# Side-chain substitutions in a minibinder against a bacterial HPt domain

The target was a bacterial protein containing a histidine phosphotransfer (HPt) domain. Its site was mostly helical, combining acidic and hydrophobic side chains with a glycine-rich stretch.

Target sequence: MSQEKIIVTIDKDLEDLIPGFLSNRNKEIALLQRAHAAGDFPTMQSIGHSLKGVGGGYGFDRMSELGAEIETAAKCRMIDHLKELIESYSDYLARVEIRYA

Starting minibinder, 84 residues: DDDLDDDTFARLADKLAKVFEKKLKKVGKDKDEKIAKKAIALFRKYAKNKVEKLLNENPDLSPGDAFDLLAKVASEIIDLLKDQ

Predicted starting complex, target first:
């Protein structure tokens, strides 16, 4: 097993929206990385809050959890923890495999 | 070439609202089902208008950005119900 996939089961009624959803999620990785390098905690907090909501709305539960953790870590100015969380989010998104039910 | 017509937007927004409604049914059994039903109705009635207004003010927004906004509104409504 060279790389483990993360299976996410999404409501089949959302299938048409998923390509645009994933495109925006990938753009947010670069935004988080730039904000982290700049020490821009308000921006990371805002993106974390957004990930929590968008993930929860679509049913990506781990994404929603990561968003909440980023939001909290940004409020607390935990710069090293934020780096770990951003890396975890990037890894999650690269490994996700969507199934529809 | 239209980026997002009204019928296509309404249909996709309804699909997202149906997933949101499933989550609210669970919360409603624990809280106040009448309030949860009203929150779903407010989402369906007003979220479209808010997104259309935002798209008019920011014409370079993509349809994906519009549906991100709808999902965020749905999540905020769920959070408000959990605090009840």

All structures and outcomes were computed rather than measured, with each effect inferred by comparing predicted interfaces. Each mutant was made from the best design so far, and "position" always refers to the binder.

## Binder helices 1 and 3

The first mutant combined L to K at position 12 in helix 1 with F to M at position 67 and E to L at position 76 in helix 3. The original contacts were unknown, because the starting design could not be placed reliably on the target. Predicted binding was weaker. The mutant's placement was also uncertain, leaving no structural explanation.

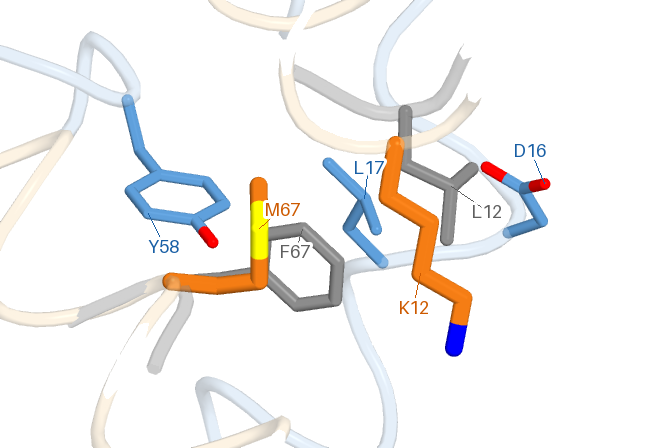
F to M at position 67 and L to K at position 12 (old side chains gray, new orange), with target D16, L17 and Y58 (blue). Throughout, dashed lines are the polar contacts of just the one model drawn; some don't hold up in repeat predictions, and the text doesn't count them.

L to R at position 12 and L to P at position 16 replaced two helix 1 leucines whose partners were unknown. This mutant underperformed the start in silico. No dependable contacts emerged, although proline may have disrupted the helix.

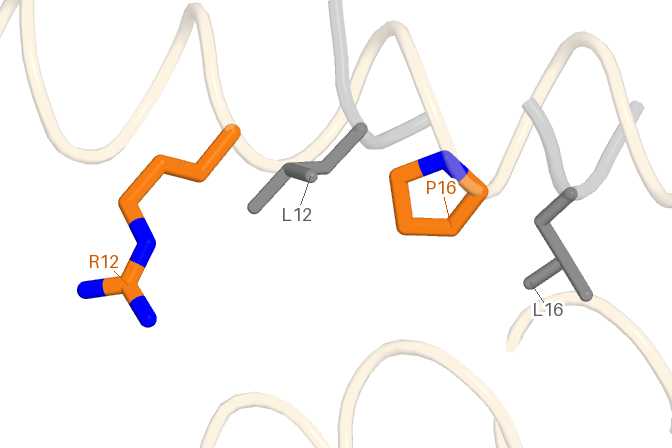
L to P at position 16 and L to R at position 12, superposed, with no target residue close enough to draw.

In helix 3, D to Y at position 68 and A to L at position 71 enlarged two residues with no assigned contacts. The pair weakened predicted binding. The complex remained too uncertain to show why.

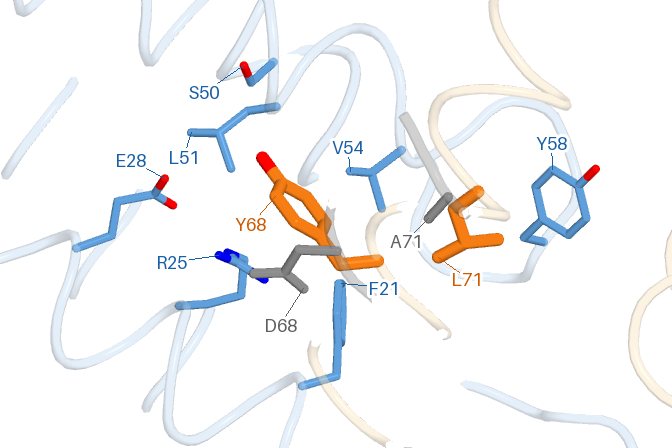
D to Y at position 68 and A to L at position 71, near target F21, R25, V54 and Y58.

## The target's acidic patch and L17

K to R at position 22, I to A at position 35 and G to L at position 64 altered each helix of the still unplaced starting design. Predicted binding was stronger, and all three substitutions were carried forward. The binder now had a defined position, with R22 forming salt bridges to target D11 and D13, L64 resting against target G20, and A35 making no consistent contact. Arginine's broad charged group can span two carboxylates, and leucine can cover the backbone exposed at a glycine, but their contributions were not separated.

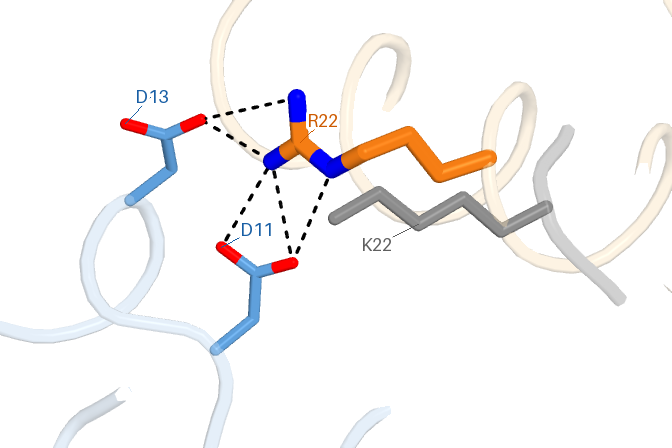
K to R at position 22, with target D11 and D13.

The next mutant carried K to R at position 15, F to Y at position 67 and K to H at position 72. Binder K15 had formed a salt bridge with target D16, F67 had touched target L17, and K72 had lain along target S50, G53 and V54. Predicted binding was far weaker. The binder lost its defined placement, and no single substitution could be blamed.

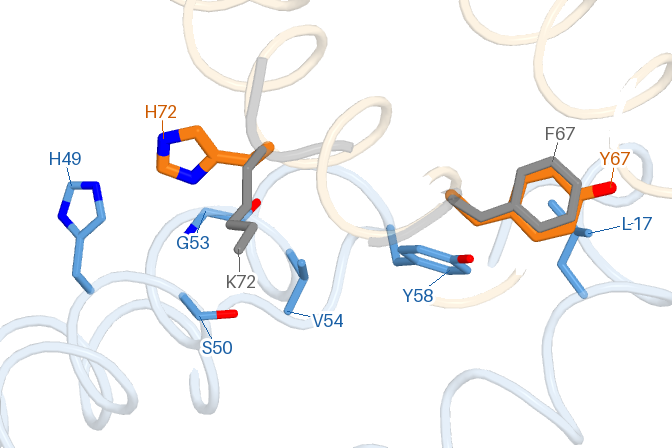
K to H at position 72 and F to Y at position 67, near target L17, H49, G53 and Y58.

K to R at position 15 and F to Y at position 67, facing target D16 and L17, were then combined with E to A at position 57, which had no regular partner. The mutant underperformed by a wide margin in silico. Its placement was again unreliable, casting suspicion on the two recurring substitutions.

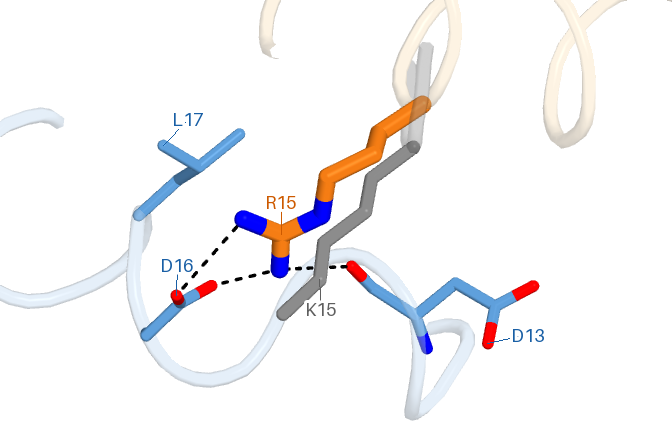
K to R at position 15, beside target D13, D16 and L17.

Another mutant joined K to Y at position 18, F to R at position 67 and D to E at position 68. Binder K18 had grazed target D13, and F67 had contacted target L17. Binder D68 had hydrogen-bonded to target N24, paired with R25 and touched V54, close to the like-charged E28. Predicted binding became much weaker, and no credible arrangement remained. A charge beside target L17 or an overlong acid at position 68 may have spoiled the fit.

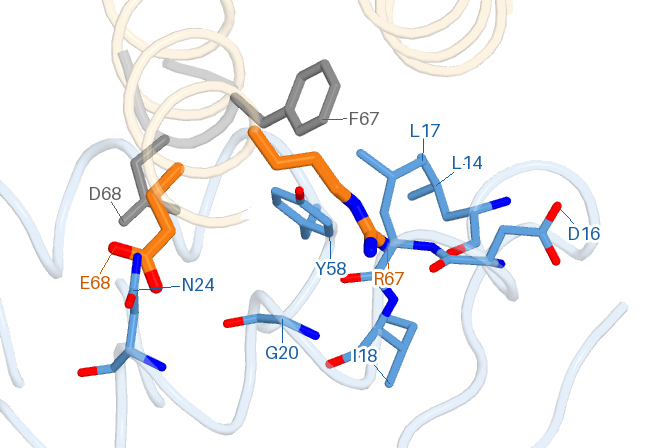
D to E at position 68 and F to R at position 67, overlaid on the earlier complex near target L17, N24 and Y58.

## The target helix from H49 to Y58

F to L at position 20 was paired with K to H at position 72. Binder F20 had lacked a consistent contact, whereas K72 had met target S50, G53 and V54. The mutant outperformed the best design so far in silico, and both substitutions were kept. Binder L20 reached target G57, while H72 hydrogen-bonded to target H49 and lay against H49 and G53. Either change could have improved the fit along this helix, and histidine now seemed an unlikely sole cause of the earlier loss.

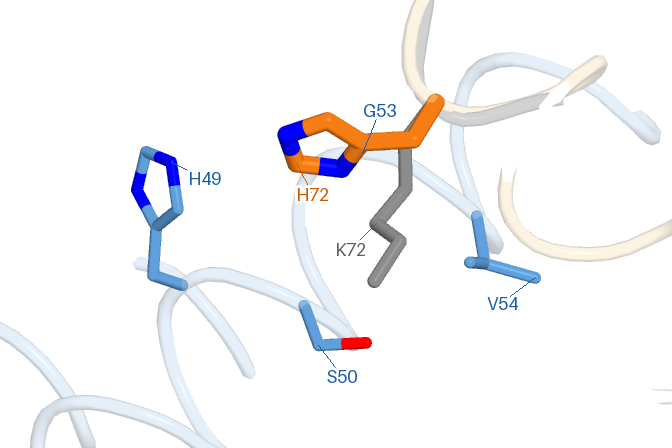
K to H at position 72, with target H49, S50, G53 and V54.

R to M at position 22, D to N at position 68 and H to F at position 72 changed the respective partners of target D11 and D13, N24 and R25, and H49. The result was far weaker predicted binding, without a trustworthy placement. Losing two charges and a hydrogen-bonding ring probably removed interactions that oriented the binder.

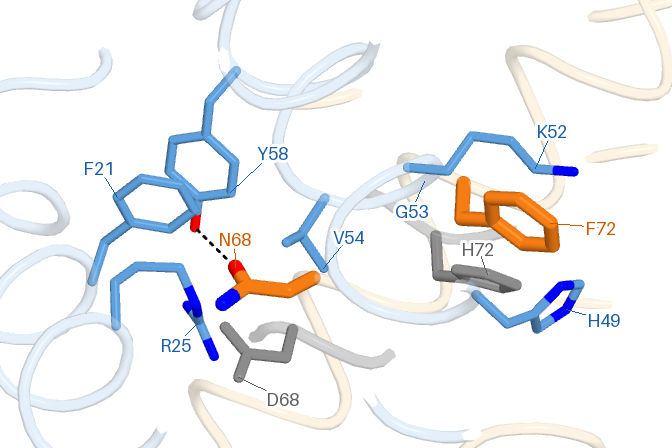
D to N at position 68 and H to F at position 72, near target R25, H49, G53 and V54.

## The surface around target D16 and L17

K to R at position 15, the partner of target D16, came with N to K at position 56, which had no stable contact. In silico, this mutant underperformed heavily and could not be positioned reliably. Arginine may have fitted poorly despite preserving the charge, although an effect of binder K56 was not excluded.

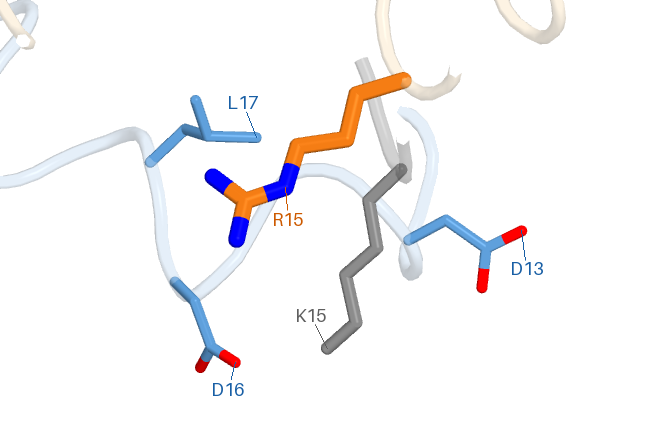
K to R at position 15, overlaid on the earlier complex beside target D13, D16 and L17.

E to D at position 33, outside the regular contacts, accompanied F to Y at position 67, against target L17. Predicted binding was much weaker, and the binding geometry became uncertain. Tyrosine was the likelier cause, since its hydroxyl would be costly to bury on a hydrophobic surface.

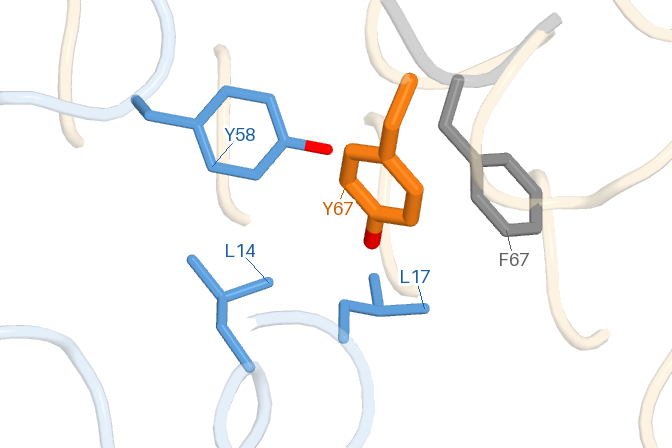
F to Y at position 67, with target L14, L17 and Y58.

L to I at position 64, F to Y at position 67 and H to T at position 72 replaced residues touching target G20, L17, and H49 with G53, respectively. The combination greatly underperformed in silico, leaving no interpretable contacts. Besides the tyrosine, two beta-branched residues, which suit helices less well, may have contributed.

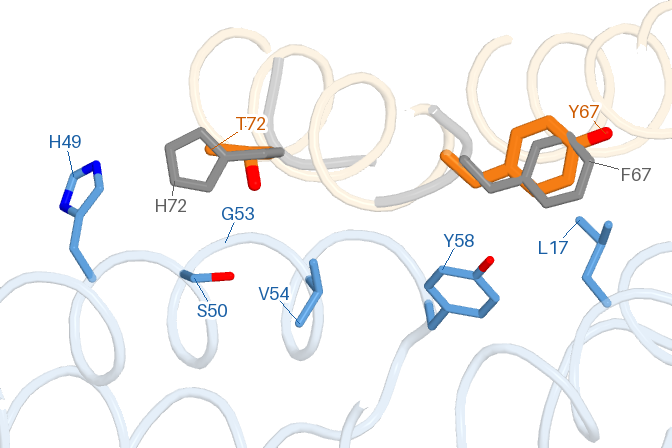
H to T at position 72 and F to Y at position 67, near target L17, H49, G53 and Y58.

L to V at position 12, L to F at position 20 and F to A at position 67 followed. Binder L12 had touched target D16 and L17, L20 had met target G57, and F67 had leaned on target L17. Predicted binding was weaker, though the binder stayed docked. Binder V12 retained only target L17, F20 had no consistent partner, and A67 just brushed target Y58. Binder R11 also lost its salt bridge to target D16. New contacts from positions 16, 71 and 75 apparently did not compensate for these losses.

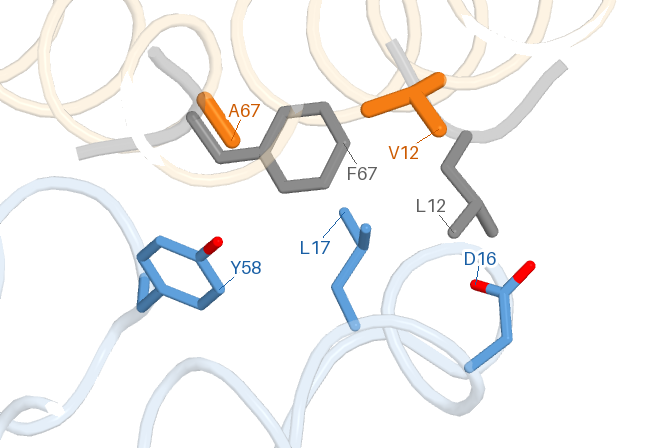
L to V at position 12 and F to A at position 67, with target D16, L17 and Y58.

L to T at position 12, K to N at position 15 and H to S at position 72 put smaller polar residues where the binder had engaged target D16, L17, H49 and G53. Predicted binding was far weaker, with no settled placement. The shorter side chains plausibly gave up both packing and the salt bridge to target D16.

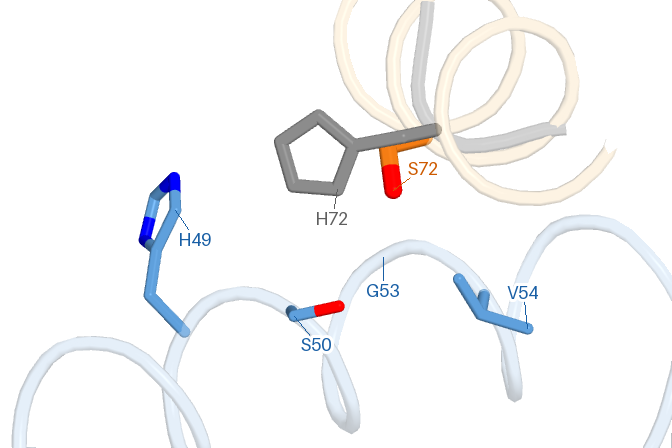
H to S at position 72, beside target H49, S50, G53 and V54.

## The target's glycine-rich stretch and Y58

L to M at position 16 was combined with S to G at position 75. Binder L16 had contacted target L17 and Y58, and S75 had rested on target G53. This mutant outperformed the best design so far in silico and replaced it. Binder M16 lightly touched target G57, and G75 skimmed target G53, G56 and G57. Binder K15 gained a hydrogen bond to the backbone of target D13 and contact with L17, while binder F67 reached target L14. Binder R11 lost target D16, and L12 lost D16 and L17. A flexible methionine, the removal of a side chain opposite the glycines, or both may have let the helices settle differently.

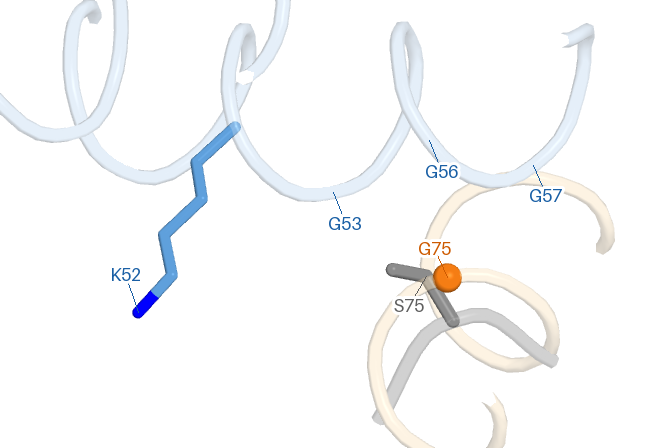
S to G at position 75, with target K52, G53, G56 and G57.

K to R at position 15 and F to Y at position 67 were introduced into this background, where binder K15 engaged target D13, D16 and L17, and F67 sat among target L14, L17 and Y58. Predicted binding was far weaker. Both new residues kept those contacts, and binder A71 gained one with target G57, so the contacts did not explain the loss.

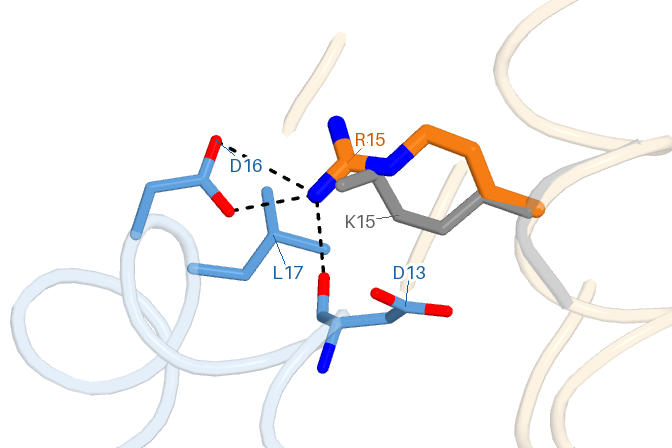
K to R at position 15, near target D13, D16 and L17.

## The whole interface

The best design overall carried M16, L20, R22, A35, L64, H72 and G75, and far outperformed the start in silico.

Final sequence: DDDLDDDTFARLADKMAKVLERKLKKVGKDKDEKAAKKAIALFRKYAKNKVEKLLNENPDLSPLDAFDLLAHVAGEIIDLLKDQ

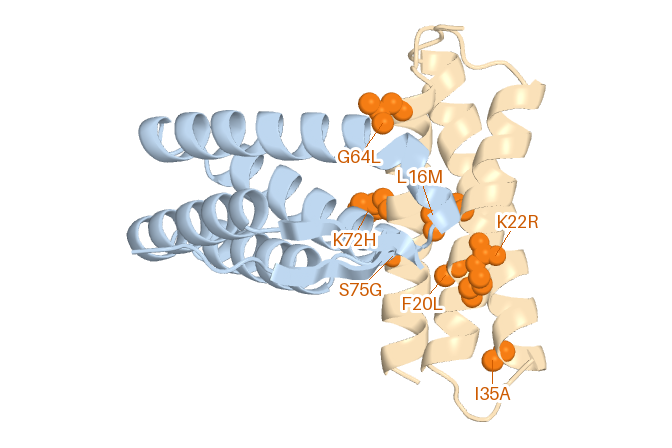
The final complex, with the target pale blue, the binder pale orange and side chains that differ from the start as orange spheres.

On helix 1, the predictions favored lysine at position 15 and arginine at position 22 facing target D11, D13 and D16. Binder V19 supplied packing against target D11 and L14, and binder K23 hydrogen-bonded to the backbone of target Y58.

On helix 3, they favored leucine at position 64 over target G20, phenylalanine at position 67 among target L14, L17 and Y58, and aspartate at position 68 beside target N24 and R25. Histidine at position 72 reached the backbone of target H49, while small residues at positions 71 and 75 lay along the target's glycine-rich helix.

The predictions disfavored every mutant that replaced binder K15, F67 or D68, although none of these was changed alone. Even the conservative substitutions K to R at position 15 and F to Y at position 67 appeared only in mutants with far weaker predicted binding.